A leucine in a loop of the target, an ArsR family transcriptional regulator from Halobacteria, lies at the centre of this binding site. Two helices of a 94-residue minibinder gather around it. All the structures and binding effects described here come from computation, not from experiment.

Target sequence: MSTSETVTSDTSPESGWEPVRELPPSAKLVAKVLEYNGSLTQSQLAEETLLPPRTVRYALSRLEEVGVVESRFSFADARKRIYSLTIE

Starting binder: SEEEEENEEDKIEARFIIRLLKDPDSDIVFVLILLARFLKRMMKRNLSSEIKKVVRKAKRIFVKIADSDSSKEIRRLIKKAIKLLEKLIKLLSQ

That leucine is the target's Leu50, followed in its loop by Leu51 and Pro52. At the start, Ala36, Leu39, Lys40 and Met43 of the binder's second helix rest against it, as do Lys59 and Phe62 of the third. The binder also reaches helical parts of the target, including Ser26, Leu29, Lys32, Tyr36 and Glu47. Each trial makes one edit to the incumbent, the best binder so far, and is judged against it.

Problem: Say whether Lys59Arg, in the third helix, hurts or helps predicted binding.

Solution: Neither. The lysine lies against the target's Leu50. Arginine keeps that contact and adds a hydrogen bond to the leucine's backbone, but the extra bond brings no evident advantage. Lysine stays.

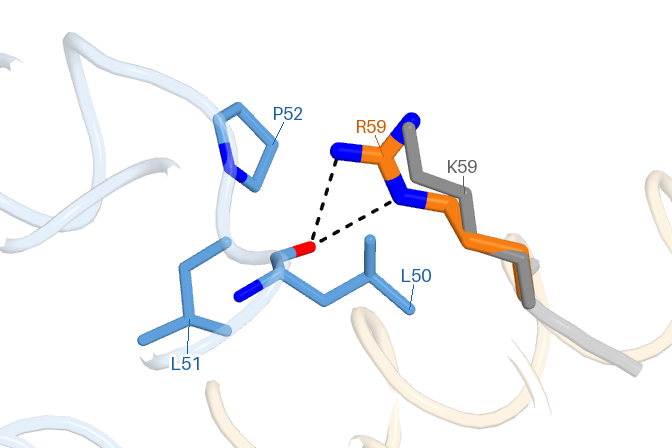
Lys59Arg, with the old side chain in gray, the new one in orange, and the target's Leu50, Leu51 and Pro52 in blue. Here and below, any dashes link polar atoms that lie close in one sampled model; the description keeps to bonds found in a majority of the models.

Problem: Would swapping the incumbent for the Ala36Gly variant improve the binder?

Solution: No, it is a large predicted setback. Alanine's methyl group, on the second helix, sits against the target's Leu50. Glycine hardly reaches that leucine, and the binder's Leu39 loses hold of it too. Removing the methyl probably leaves a gap and may loosen the helix. The edit is dropped.

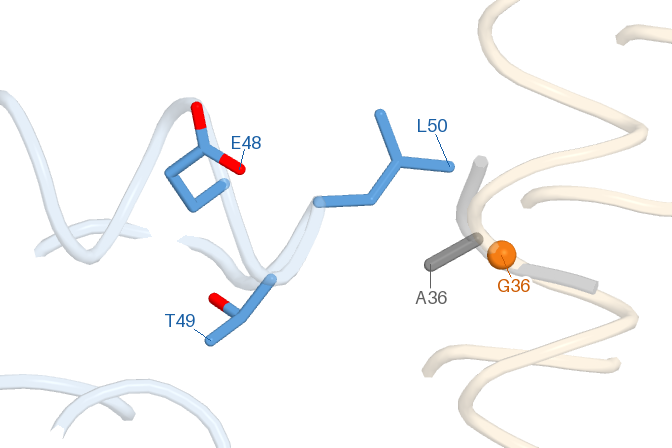
Ala36Gly beside the target's Glu48, Thr49 and Leu50.

Problem: How does Phe62His affect the binder's recognition of the target?

Solution: Predicted recognition improves, and this variant becomes the incumbent. From the third helix, phenylalanine makes nonpolar contact with the target's Leu29, Leu50 and Leu51. Histidine keeps only Leu50 among these, but forms a hydrogen bond to the backbone of the target's Thr49. Elsewhere, binder Leu32 now meets target Leu29, and binder Ala66 meets target Leu51. A polar ring plausibly suits a loop that offers both a greasy side chain and an available backbone group.

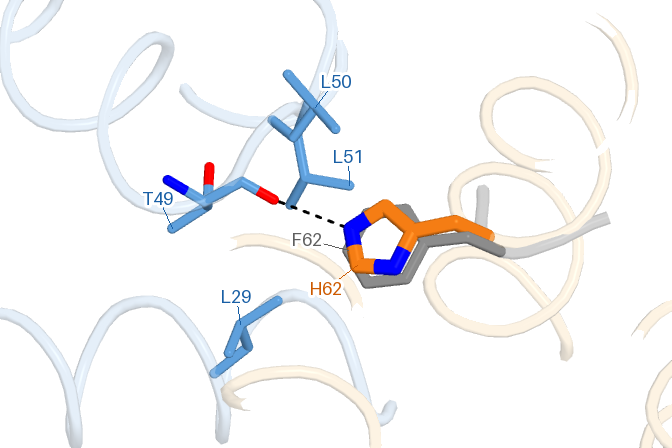
Phe62His among the target's Leu29, Thr49, Leu50 and Leu51.

Problem: Does Lys40Thr strengthen or weaken the modelled complex?

Solution: It does neither. In the incumbent, this second-helix lysine leans on the target's Glu47 and forms a salt bridge with Glu48. The short, neutral threonine only grazes target Glu47 and Leu50. The bridge seems to be worth little, as is common for charge pairs exposed to water. Lysine is retained.

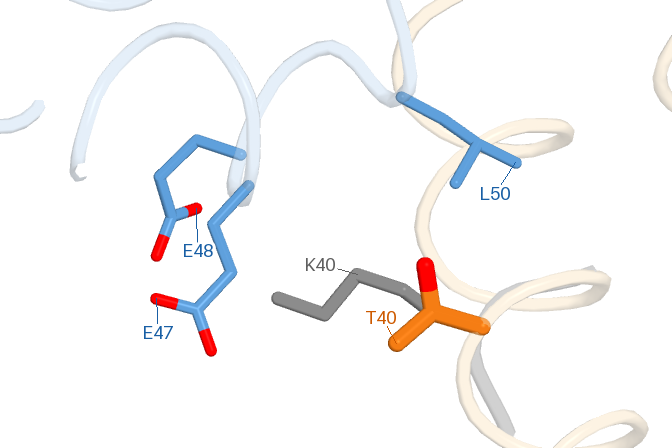
Lys40Thr with the target's Glu47, Glu48 and Leu50.

Problem: If the Ile33Phe variant were built, would it beat the incumbent at binding?

Solution: Most likely yes, according to the prediction. Isoleucine, on the second helix, touches the target's Leu29 and Tyr36. Phenylalanine holds both and extends to Lys32 and Val33, so its broad ring appears to cover this helical surface more fully. Binder Ala36 also settles against target Leu50, while binder Ala66 lets go of target Leu51. The new incumbent carries Phe62His + Ile33Phe.

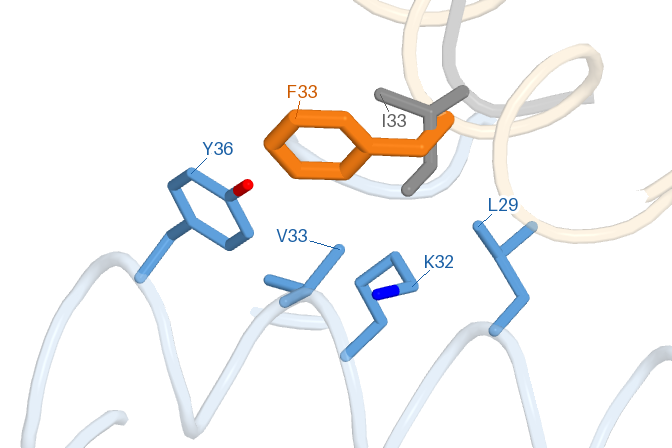
Ile33Phe facing the target's Leu29, Lys32, Val33 and Tyr36.

Problem: Say whether Lys11Leu, in the first helix, hurts or helps computed binding.

Solution: Neither. The position makes no lasting contact with the target as either lysine or leucine. The binder's Lys59 slips off target Leu50 in this variant, at no apparent cost. The incumbent stands.

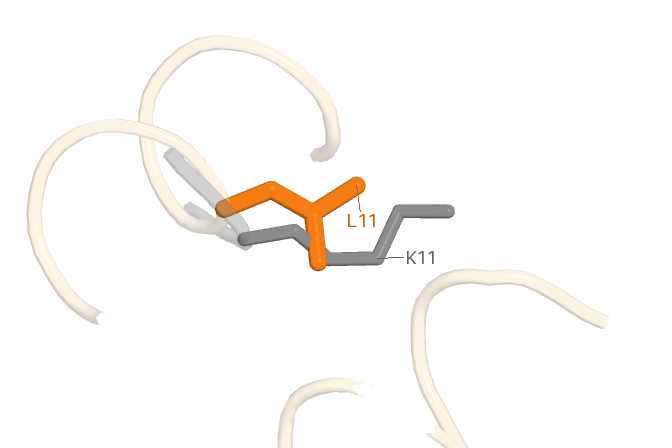
Lys11Leu, with no target residue near enough to be drawn.

Problem: Would replacing the incumbent with the Lys40Arg variant be an improvement?

Solution: No, the prediction is a lateral change. Arginine preserves the lysine's salt bridge to the target's Glu48, adds a hydrogen bond to that residue's backbone, and lies along both Glu48 and Leu50. Richer contacts here matter no more than threonine's sparser ones, which suggests a tolerant position. Lysine remains.

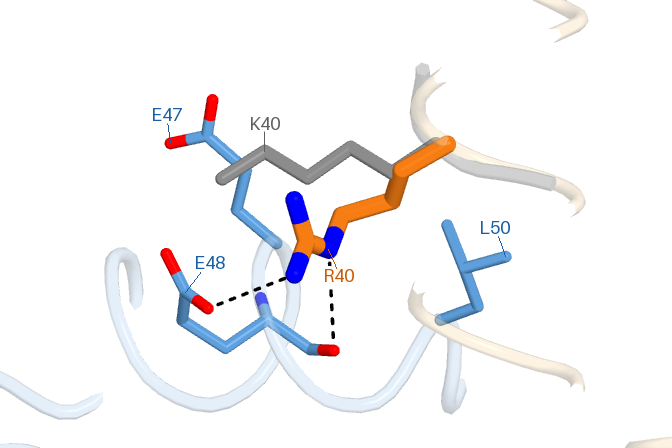
Lys40Arg with the target's Glu47, Glu48 and Leu50.

Problem: What does Asp67Met do to recognition of the target?

Solution: Modelled recognition looks essentially the same. Aspartate, at the end of the third helix, just brushes the target's Ser26 and Thr55. The longer, nonpolar methionine makes firmer contact with Thr55, but that seems to add too little to matter. The edit is not kept.

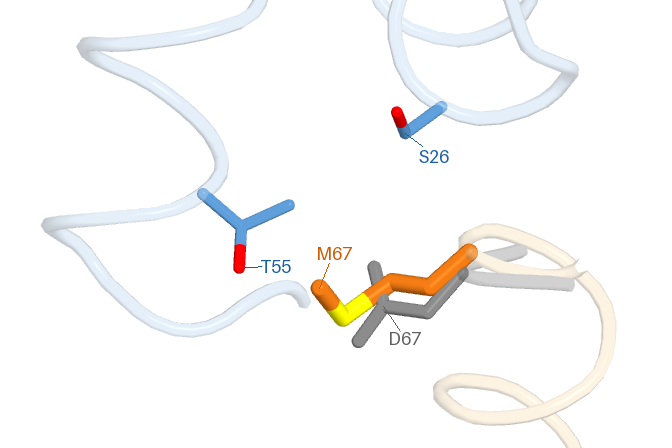
Asp67Met near the target's Ser26 and Thr55.

Problem: Does Val63Ile strengthen or weaken the predicted complex?

Solution: It does neither. Valine, on the third helix, rests on the target's Pro52, and isoleucine does likewise. Either branched, nonpolar side chain appears adequate for the proline ring, and the extra carbon finds no new partner. Valine stays.

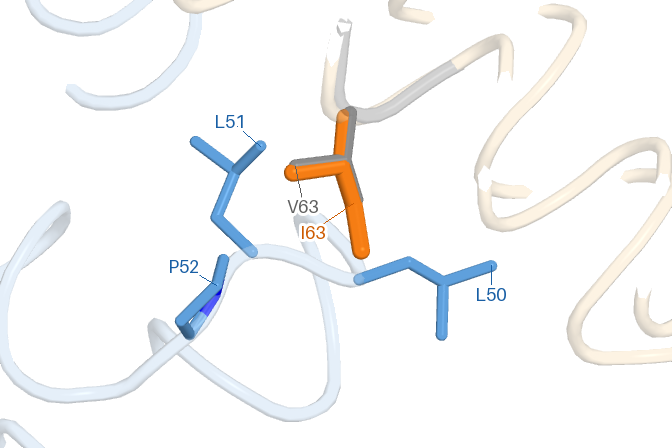
Val63Ile beside the target's Leu50, Leu51 and Pro52.

Problem: Assuming the Asp67Arg variant were built, would it outdo the incumbent?

Solution: Probably not, as they are expected to bind about evenly. Like methionine, arginine turns the aspartate's glancing approach to target Thr55 into real contact. Negative, neutral and positive side chains all fare alike, so charge seems unimportant here. The incumbent keeps its aspartate.

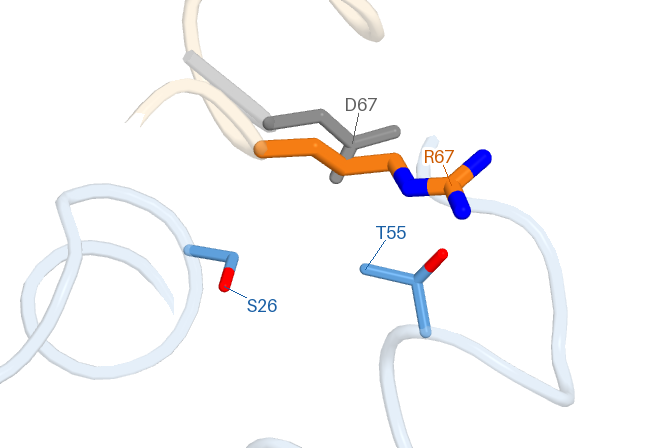
Asp67Arg near the target's Ser26 and Thr55.

Problem: Say whether Leu32Glu, in the second helix, hurts or helps predicted binding.

Solution: It hurts badly. The binder's leucine nestles against the target's Leu29, which glutamate scarcely reaches. The likely cost is a lost hydrophobic contact, together with a charge placed beside a nonpolar surface. A new salt bridge from binder Lys40 to target Glu47 and a contact from binder Ala66 to target Leu51 do not compensate. Leucine is retained.

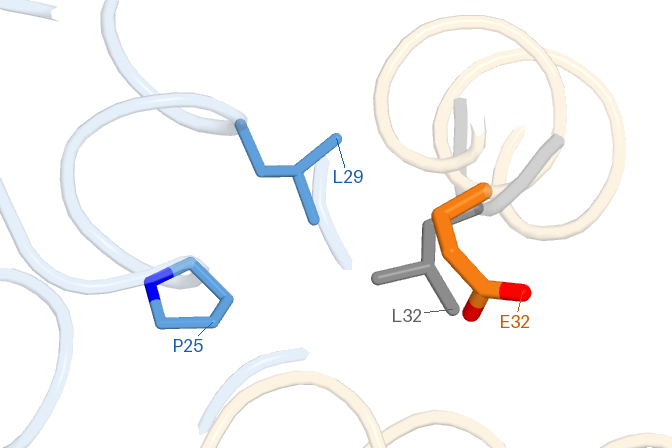
Leu32Glu with the target's Pro25 and Leu29.

Problem: Would trading the incumbent for the Ser68Glu variant give a better binder?

Solution: No, it is computed to be a sideways move. From the loop after the third helix, serine and glutamate both merely skim the target's Pro25. The salt bridge between binder Lys40 and target Glu47 appears again, with no net gain. Serine stays.

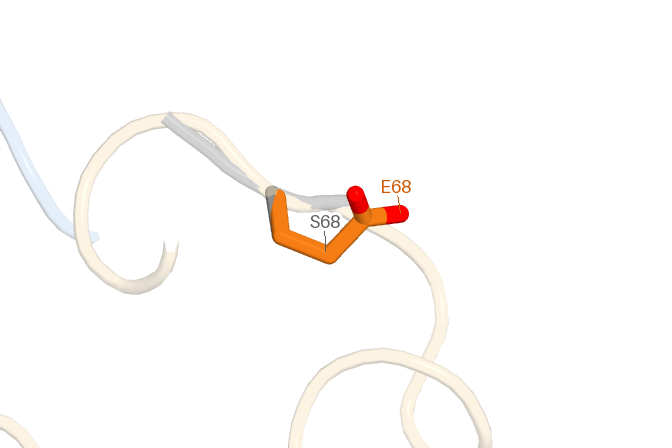
Ser68Glu, with no target residue close enough to be shown.

Problem: What effect does His62Gln have on how well the binder recognises the target?

Solution: Predicted recognition suffers greatly. Glutamine reproduces histidine's hydrogen bond to the backbone of target Thr49, but gives up the contact with Leu50. Phenylalanine offers that contact without the bond, and it also trails histidine. The inference is that this position does best with both at once, so histidine keeps its place.

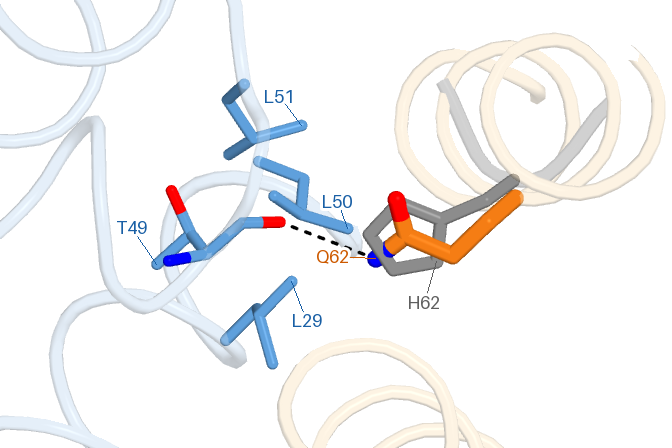
His62Gln among the target's Leu29, Thr49, Leu50 and Leu51.

Problem: Does Ala66Glu strengthen or weaken the modelled complex?

Solution: It weakens it severely. This third-helix alanine sits against the target's Ser26, so close that their backbones share a hydrogen bond. With glutamate, the binder cannot be placed reliably on the target, so its new contacts are unknown. A long, charged side chain may simply not fit where the chains approach so closely. The edit is discarded.

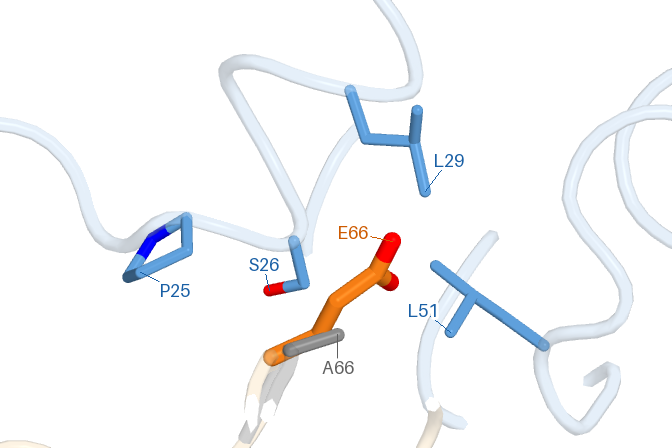
Ala66Glu laid onto the incumbent's pose, with the target's Pro25, Ser26, Leu29 and Leu51.

Problem: If the Phe33His variant were made, would it bind better than the incumbent?

Solution: Probably not, as it is predicted to fall short. Phenylalanine spans the target's Leu29, Lys32, Val33 and Tyr36, whereas histidine holds only Tyr36. Binder Val29 picks up target Lys32 without making good the loss. The smaller, more polar ring seems a poor match for this largely nonpolar patch. Phenylalanine remains.

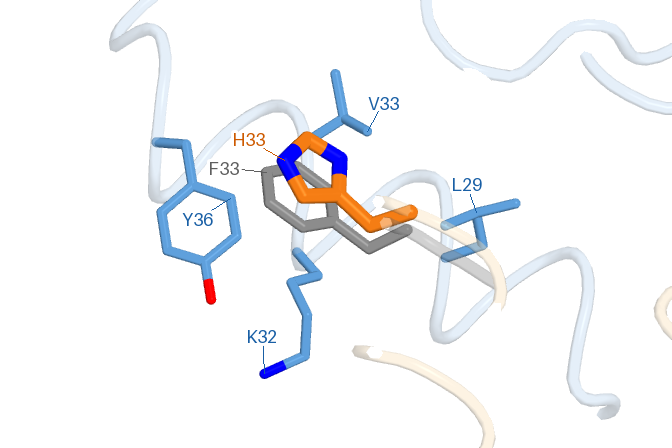
Phe33His facing the target's Leu29, Lys32, Val33 and Tyr36.

Problem: Say whether Ala36Gly hurts or helps predicted binding now that the binder carries Phe62His + Ile33Phe.

Solution: It hurts, plainly though less heavily than in the starting design. Alanine now fits against the target's Thr49 and Leu50, and glycine makes only faint contact with either. Binder Leu32 also parts from target Leu29, and binder Phe33 from target Lys32, although binder Ala66 gains target Leu51. In both settings the losses spread along the second helix, suggesting that the methyl helps seat it. Alanine stays.

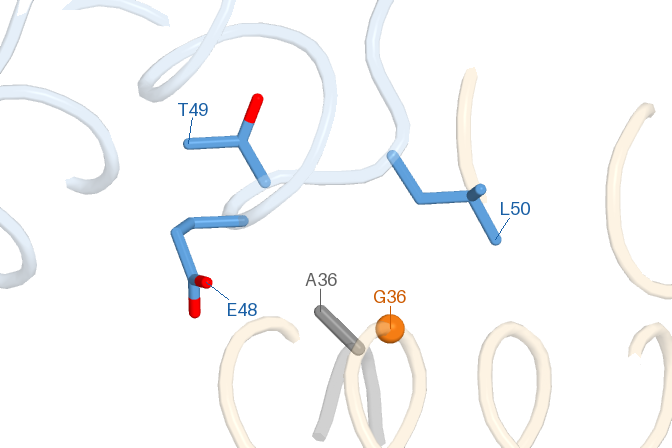
Ala36Gly next to the target's Glu48, Thr49 and Leu50.

Problem: Would swapping the incumbent for the Phe33Tyr variant improve the binder?

Solution: No, it is a lateral change in predicted binding. Tyrosine keeps phenylalanine's contacts with the target's Lys32, Val33 and Tyr36 but loses Leu29, and binder Lys59 leaves target Leu50. Both large rings reach target Lys32 and Val33, which isoleucine and histidine miss, and that coverage may be what counts. The incumbent is unchanged.

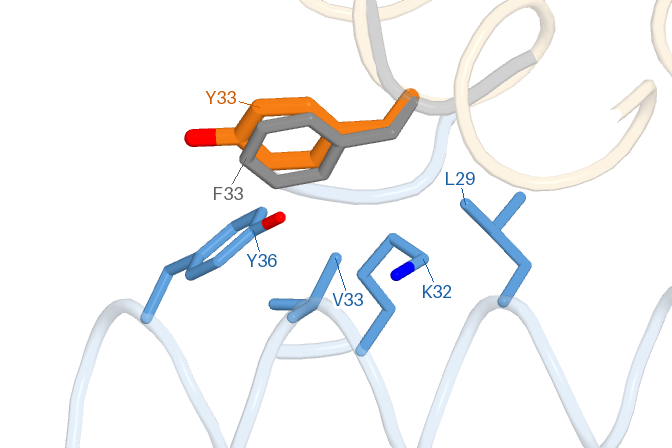
Phe33Tyr facing the target's Leu29, Lys32, Val33 and Tyr36.

The best design overall carries Phe62His + Ile33Phe. It is predicted to bind far better than the starting binder, and its interface is modelled with confidence.

Final binder: SEEEEENEEDKIEARFIIRLLKDPDSDIVFVLFLLARFLKRMMKRNLSSEIKKVVRKAKRIHVKIADSDSSKEIRRLIKKAIKLLEKLIKLLSQ

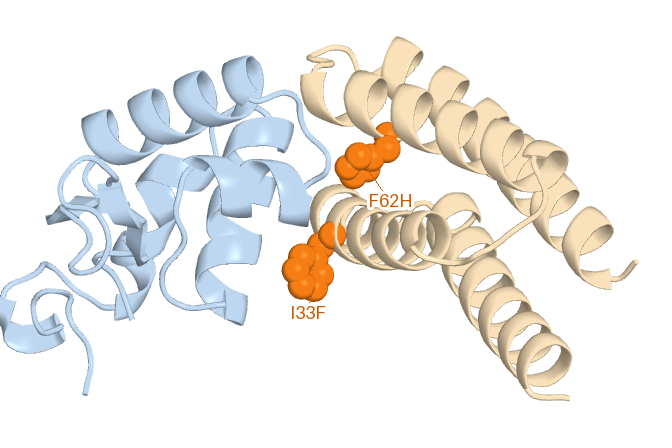
The whole final complex, with the target in pale blue, the binder in pale orange, and the side chains changed by Phe62His + Ile33Phe as orange spheres.

For this target, the predictions favor a binder that holds both the Leu50 loop and the helical surface from Leu29 to Tyr36. At the loop, they favor histidine at binder position 62, which combines contact with target Leu50 and a hydrogen bond to the Thr49 backbone, and alanine over glycine at binder position 36. The binder's Leu39 and Met43 also meet Leu50, though neither is tested by an edit. On the helical surface, they favor a large aromatic ring, phenylalanine or tyrosine, at binder position 33 and a nonpolar leucine at 32. Small alanine suits binder position 66, next to target Ser26.

There is more freedom elsewhere in the binder: valine or isoleucine serves at 63, lysine or arginine at 59, and the edits tried at 11, 40, 67 and 68 make little predicted difference. The predictions argue against glutamate at 32 or 66, glycine at 36, histidine at 33 and glutamine at 62, and against counting on an extra hydrogen bond or salt bridge to make up for lost nonpolar contact.